Minibinder design against ribosomal protein eL22

The target was large ribosomal subunit protein eL22 from Plasmodiophoridae.

Target sequence: MAVTKRKTEKVPAGKKSAVKLSINCEVPVADGIFDMAAFETYLNERIKINGKTGVLGDNVVLSRDGKAVNVQCNIQFSKRYLKYLTQKFLKKHQLRDYIRVIADTKTSYKLKYFSIEKKEDEGK

Starting binder: QNEESMPPRERLRRVQDRIKRYLAERKSKLRQKAASSGKAARRLAREIRRLDRMMIENLALARRLRREIANQ

In silico complex, binder last:
Amino acid sequence: MAVTKRKTEKVPAGKKSAVKLSINCEVPVADGIFDMAAFETYLNERIKINGKTGVLGDNVVLSRDGKAVNVQCNIQFSKRYLKYLTQKFLKKHQLRDYIRVIADTKTSYKLKYFSIEKKEDEGK
Amino acid sequence: QNEESMPPRERLRRVQDRIKRYLAERKSKLRQKAASSGKAARRLAREIRRLDRMMIENLALARRLRREIANQ
């Protein structure tokens, strides 16, 4: 029972957890500059499963509602990987200068515009 | 001034139309700049910077209008 407890185990569990991730795209979609259907298609084509893209099968299920894209998977799929793919999509569509991908919850991101801190409504 | 007196939803729609137009124009100018050099590229860079300011202004206005509508 002699166990050193600070970092008790480092075994990388090659676990398949039922992970549900999401990206809230509400604001740029409402402004008409972000195409949810194109984004979902991009994810479907670019997510790699065992080194292969374009075939998600039952391992990753993409869905969208009017505001968010949801990724439900039973294989190893990191939140950071989702951020990476989203940033590449933004770059491809030349939105990277306006839109950031920000952590919202432990399992979600939100698309937000860069800090727009102007006092334009006061004058001029 | 006429835009200021519009209902917030109508104002927001107009702002969103401008945002879409400016973004499309910016994408076009970015392509033109990538295919150019010298003074033409510098002129396009200035035009892109102007579009960026207009984009930022209208994105901020859209944000304010959405908050106003949400508070109704």
């Amino acid at each position: 029972m002699a166990v050193t407890k600070r970092k008790t185990e480092k075994v990388p569990a090659g676990k398949k957890s039922a992970v549900k991730l999401s990206i809230n795209c509400e604001v740029p979609v409402a402004d008409g500059i972000f195409d949810m259907a194109a984004f979902e298609t991009y994810l479907n084509e670019r997510i790699k499963i065992n080194g292969k893209t374009g075939v998600l099968g039952d391992n990753v299920v993409l869905s969208r509602d009017g505001k968010a894209v949801n990724v439900q998977c039973n294989i190893q799929f990191s939140k950071r990987y989702l951020k990476y793919l989203t940033q590449k999509f933004l770059k491809k569509h030349q939105l990277r200068d306006y839109i950031r991908v920000i952590a919202d919850t432990k399992t979600s991101y939100k698309l937000k515009y860069f800090s727009i801190e102007k006092k334009e409504d006061e004058g001029k | 001034q006429n835009e200021e007196s519009m209902p917030p939803r109508e104002r927001l729609r107009r702002v969103q139309d401008r945002i879409k137009r400016y973004l499309a124009e910016r994408k076009s100018k970015l392509r033109q700049k990538a295919a150019s050099s010298g003074k033409a590229a510098r002129r396009l860079a200035r035009e892109i910077r102007r579009l960026d300011r207009m984009m930022i202004e209208n994105l901020a206005l859209a944000r304010r209008l959405r908050r106003e509508i949400a508070n109704q």

All structures and binding effects described here were computed, and none was measured experimentally.

Round 1. K20Q+R66F changed both helices of the starting binder, the first reference. Lys20 in helix 1 had rested against target Gly32, and Arg66 in helix 2 had formed a salt bridge with target Asp31. Computed binding fell sharply. The variant had no reliable docking position. Phenylalanine cannot pair with an acid, a plausible cause, although the mutation at 20 may have contributed.

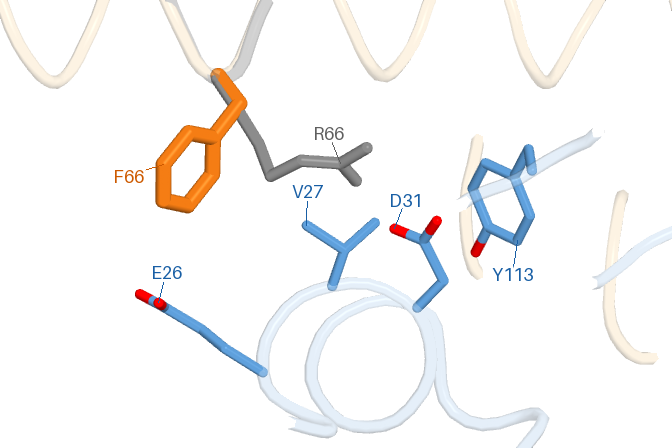
R66F overlaid on the reference pose near target Val27, Asp31 and Tyr113, with the old side chain gray, the new one orange and target residues blue. Each close-up shows one of several predicted models, with close polar atoms joined by dashes; some don't hold up in repeat predictions, and the text doesn't count them.

Round 2. R26M replaced a helix 1 arginine that had made a salt bridge with target Asp97 and had both hydrogen-bonded to and leaned on target Tyr98. Computed binding went up, and this became the reference. Met26 kept only nonpolar contact with Tyr98, while binder Leu30 reached target Gln94. A flexible, uncharged side chain may cover the ring without the cost of stripping water from a charge.

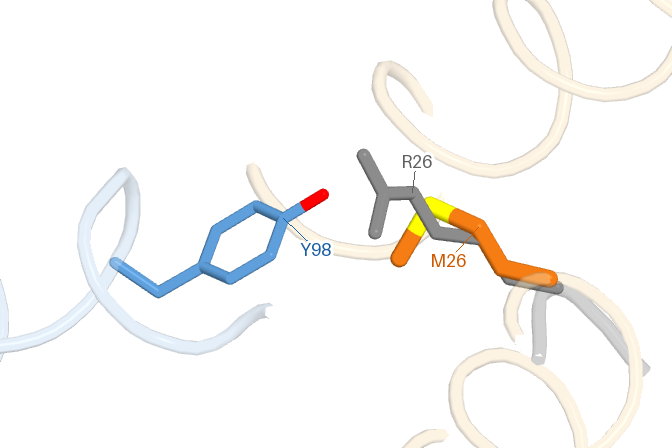
R26M beside target Tyr98, with the old binder overlaid on the new pose.

Round 3. K20E+L30Y+L59E altered the binder residues touching target Gly32 (Lys20), Gln94 (Leu30), and Tyr98 and Tyr113 (Leu59). The combination was expected to hurt badly and was discarded. No dependable complex emerged. Glu59 would put a charge against aromatic rings, and Glu20 an acid near target Asp31, but the three effects could not be separated.

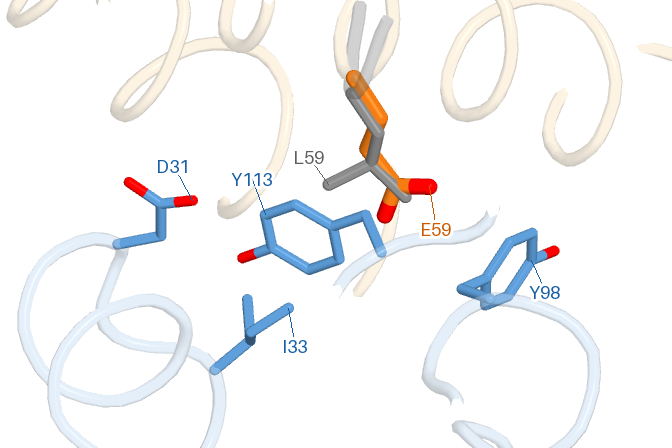
L59E overlaid on the reference pose among target Asp31, Ile33, Tyr98 and Tyr113.

Round 4. L23K+L59W exchanged two binder leucines. Leu23 had nestled against target Ile33, Gln94 and Leu95, and Leu59 against target Tyr98 and Tyr113. Computed binding dropped steeply, so both leucines stayed. The binder's placement became uncertain, perhaps because lysine brought charge into a greasy patch, or because tryptophan was too bulky beside the tyrosines.

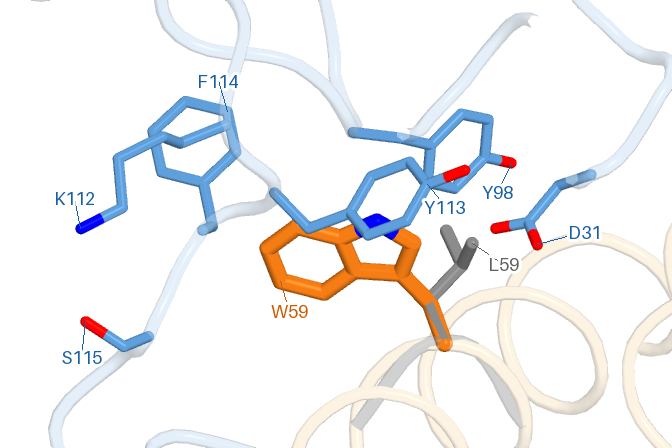
L59W overlaid on the reference pose near target Tyr98, Tyr113 and Phe114.

Round 5. D52Y+A60D modified helix 2, where Asp52 had touched and hydrogen-bonded to target Tyr98 and Ala60 had no consistent partner. The pair was expected to hurt substantially and was dropped. No trustworthy pose was found. Tyr52 may have crowded Tyr98, or Asp60 may have been unwelcome near target Ile116, which Ala60 had touched in the starting design.

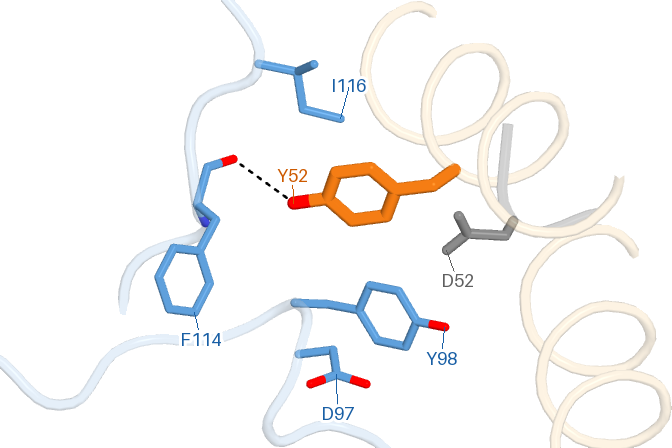
D52Y near target Asp97, Tyr98, Phe114 and Ile116.

Round 6. I56V+R63M also changed helix 2. Ile56 had lain against target Tyr98, while Arg63 had made no lasting contact. Computed binding rose, and both mutations entered the reference. Val56 still met Tyr98, and Met63 now lay against target Tyr113. Extra nonpolar cover for that ring was a likely benefit, though neither mutation was tested alone.

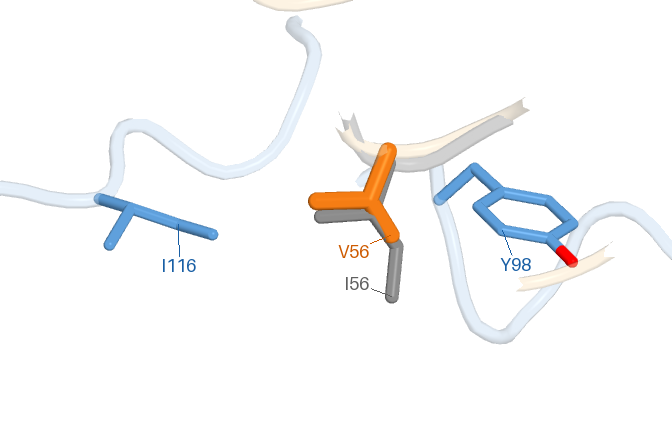
I56V beside target Tyr98 and Ile116.

Round 7. I19L+K27R made two conservative swaps in helix 1, at Ile19, which had touched target Ile33, and Lys27, which had touched target His93 and Gln94. Computed binding went down a long way, and the reference stood. The binder docked differently, with Leu19 against target Tyr98 and sharing a backbone hydrogen bond with it, and Arg27 in a salt bridge with target Asp97. These contacts apparently did not compensate for leaving the earlier arrangement.

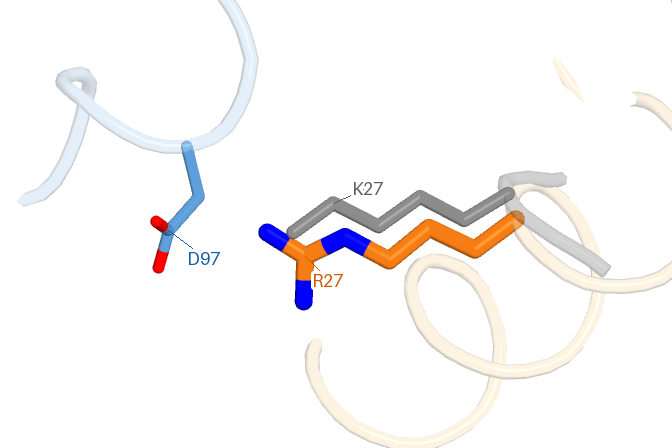
K27R beside target Asp97, with the old binder overlaid on the new pose.

Round 8. K27G+L30Q replaced binder Lys27, which had lain along target His93 and Gln94, and binder Leu30, another partner of Gln94. The expected harm was large, and neither was kept. Both new residues only grazed Gln94. Glycine offers no side chain for packing and tends to loosen helices, so this part of the interface probably lost support.

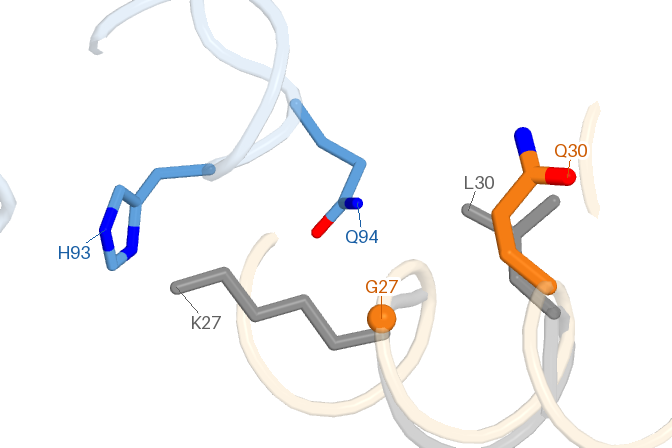
K27G+L30Q opposite target His93 and Gln94.

Round 9. K27E+L30K put charged replacements at the same binder positions, facing target His93 and Gln94. Computed binding was much lower, leaving the reference unchanged. Glu27 scarcely reached either residue, although Lys30 touched and hydrogen-bonded to Gln94 and binder Met63 gained contact with target Ile116. Those additions seemingly failed to offset the lost packing of a long, basic side chain at 27.

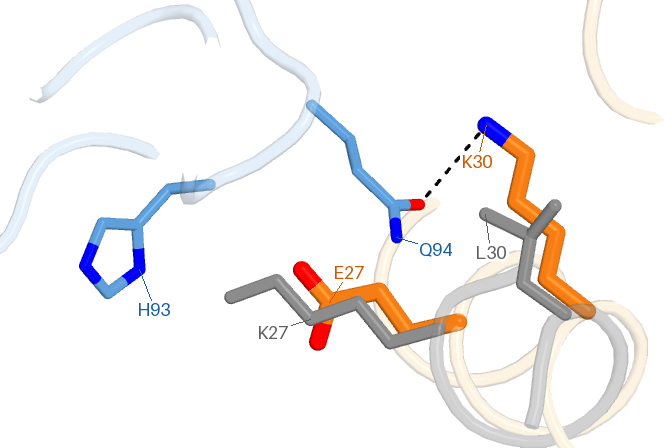
K27E+L30K opposite target His93 and Gln94.

Round 10. L30E+M55R placed charges where binder Leu30 had met target Gln94 and binder Met55 had met target Tyr98. This was expected to hurt greatly and was not retained. The pose shifted, leaving Glu30 without a regular partner and Arg55 hydrogen-bonded to Gln94 and the backbone of target His93. Polar bonds appeared to be a poor exchange for the nonpolar contacts.

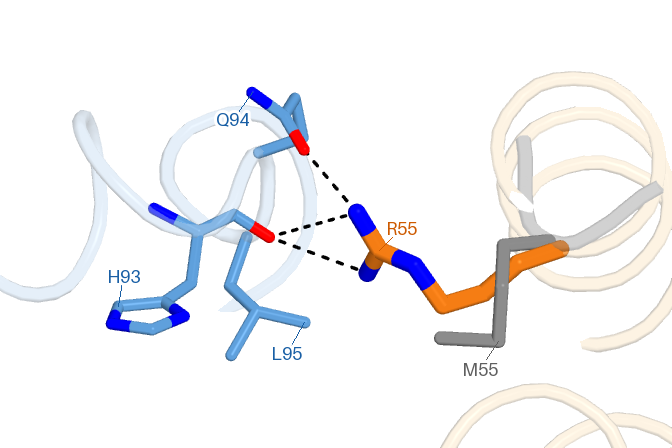
M55R near target His93, Gln94 and Leu95, with the old binder overlaid on the new pose.

Round 11. Q16K+K20H changed the early part of helix 1. Gln16 had touched and hydrogen-bonded to target Asp31, and Lys20 had rested on target Gly32. Computed binding declined steeply, and the reference was kept. The variant could not be placed with confidence. Although lysine might seem a natural partner for Asp31, the loop may need glutamine's hydrogen-bonding geometry or the reach of Lys20.

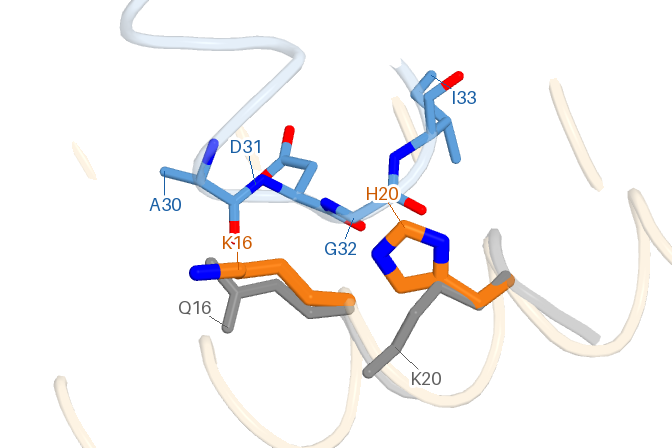
Q16K+K20H overlaid on the reference pose along target Ala30, Asp31, Gly32 and Ile33.

Round 12. L30Q alone replaced the binder leucine that had lain against target Gln94. Computed binding went down, so Leu30 remained. Gln30 still touched Gln94, suggesting that leucine's nonpolar surface mattered beyond simply making contact. The loss was smaller than in round 8, implying that K27G had added its own cost there.

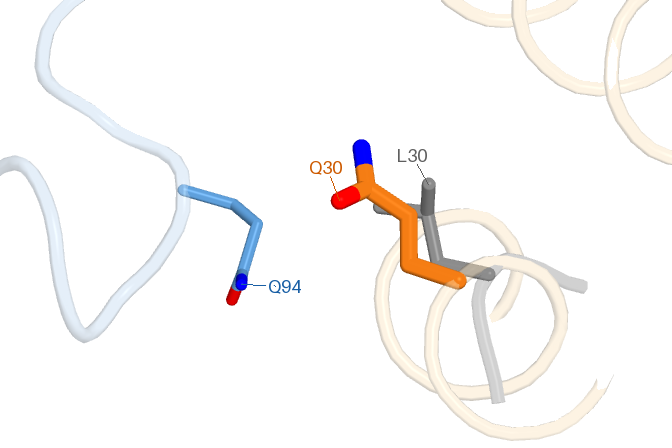
L30Q beside target Gln94.

Round 13. K27L+R66K replaced binder Lys27, the neighbour of target His93 and Gln94, and binder Arg66, the salt-bridge partner of target Asp31. A large fall in computed binding ruled the pair out. Leu27 touched only Gln94, while Lys66 preserved the bridge. Losing His93 may have mattered, or lysine may have held Asp31 less well than arginine's broad guanidinium group.

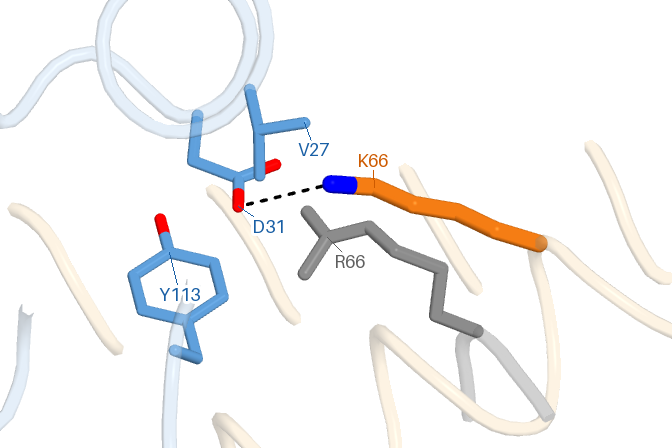
R66K near target Val27, Asp31 and Tyr113.

Round 14. I19L+K27R+D52P combined the round 7 pair with a proline in helix 2. In the reference, Ile19 had touched target Ile33, Lys27 target His93 and Gln94, and Asp52 had hydrogen-bonded to target Tyr98. Computed binding improved, and all three were carried forward. Arg27 lay against His93 and hydrogen-bonded to its backbone, Leu19 and Pro52 only brushed their old partners, and binder Met26 moved from Tyr98 to Gln94. D52P was the sole difference from round 7, so it made the difference in this background. Proline may have adjusted the helix to favor this pose, but its faint contact did not explain the gain.

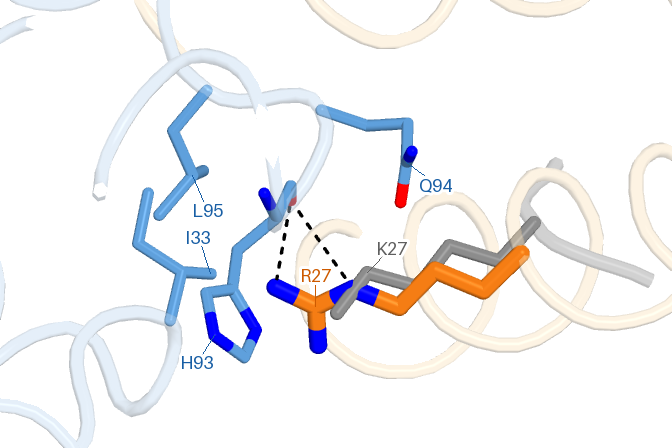
K27R near target Ile33, His93, Gln94 and Leu95.

Round 15. M26R+L59M restored the binder's original arginine where Met26 had touched target Gln94, and replaced Leu59 against target Tyr98 and Tyr113. Computed binding fell far below the reference, which stayed. Arg26 regained its bonds to target Asp97 and Tyr98, Met59 met both tyrosines, and binder Leu19 reached target Asp31. However, binder Arg27 traded its packing on His93 for Gln94, and Val56 lost Tyr98. As round 2 had suggested, arginine at 26 may disturb neighbouring packing, though Met59 could share the blame.

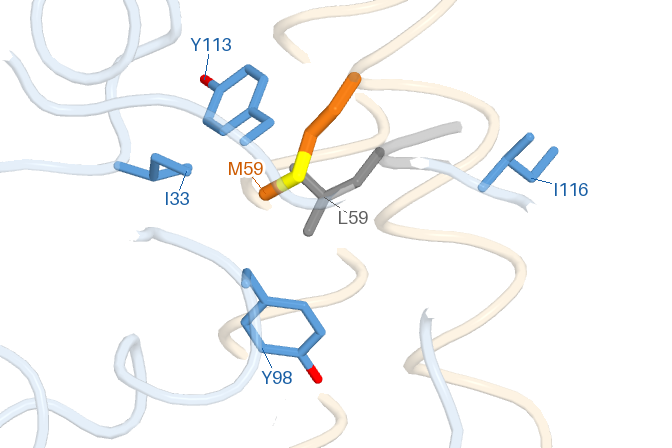
L59M among target Ile33, Tyr98, Tyr113 and Ile116.

Round 16. A60L+R66K enlarged binder Ala60, which now touched target Ile116, and shortened binder Arg66, which bridged to target Asp31. The changes were expected to hurt considerably and were rejected. No convincing pose remained. Because Lys66 had still allowed docking in round 13, crowding by Leu60 was a reasonable suspect, although the backgrounds differed.

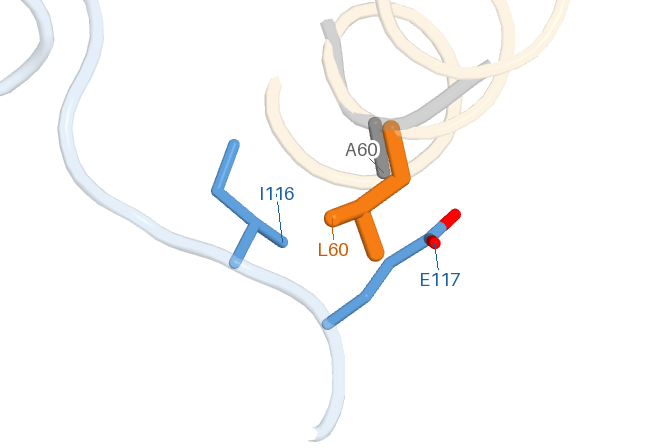
A60L overlaid on the reference pose beside target Ile116 and Glu117.

Round 17. L19I+M63Q reverted binder Leu19, which had hardly reached target Ile33, and replaced binder Met63 on target Tyr113. Computed binding went down markedly, and the reference held. Ile19 regained fuller contact with Ile33 and Gln63 still touched Tyr113, so the contacts offered no clear explanation. A polar amide may simply cover the ring less favorably than methionine.

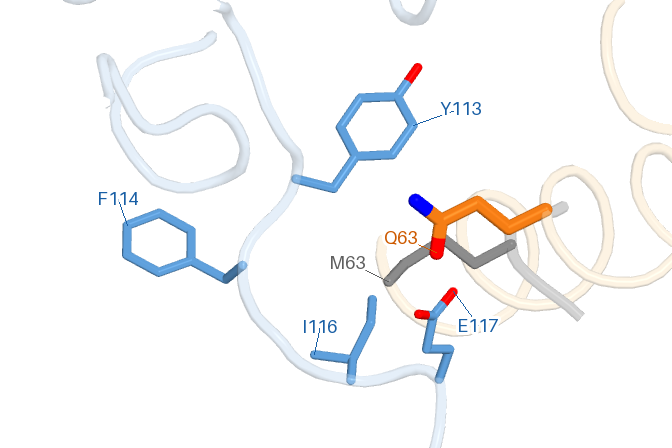
M63Q near target Tyr113, Phe114, Ile116 and Glu117.

The best design was the round 14 reference, carrying I19L+R26M+K27R+D52P+I56V+R63M. Its computed binding was far above that of the starting binder, and its interface was predicted with confidence.

Final binder: QNEESMPPRERLRRVQDRLKRYLAEMRSKLRQKAASSGKAARRLAREIRRLPRMMVENLALAMRLRREIANQ

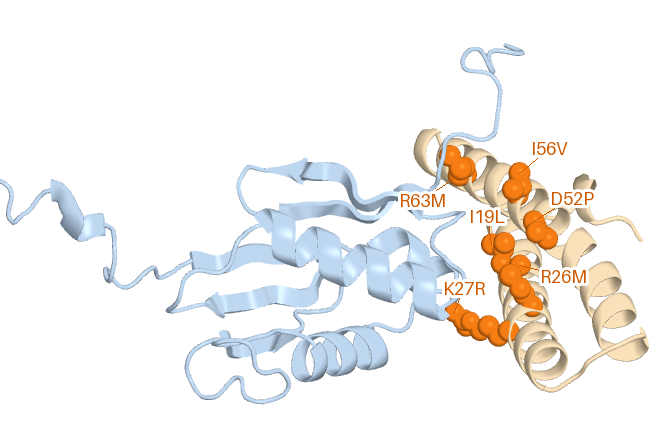
The final complex, with the target pale blue, the binder pale orange and side chains that differ from the start as orange spheres.

The predictions favored a nonpolar centre of modestly sized side chains. Binder Leu23 covered target Ile33 and Leu95, while binder Met55, Val56, Leu59 and Met63 covered target Tyr98 and Tyr113. Binder Val56 and the small Ala60 met target Ile116. Against target Gln94, the favored binder residues were also nonpolar, Met26 and Leu30.

Polar contacts were favored around the edges. Binder Gln16 hydrogen-bonded to target Asp31 and the Ala30 backbone, Lys20 lay over target Gly32, and Arg66 and Arg67 formed salt bridges with target Asp31 and Glu117, respectively. Position 27 suited a long, basic side chain reaching target His93, with the Arg27 and Leu19 pair favored only alongside Pro52.

The predictions disfavored variants with charge or extra bulk in the centre, polar replacements for Leu30, or substitutions at binder positions 16, 20 and 66, though most of that evidence came from combined mutations. A salt bridge to target Asp97 was not worth pursuing at the expense of packing, since each design that had one was predicted to bind less well than a close relative without it.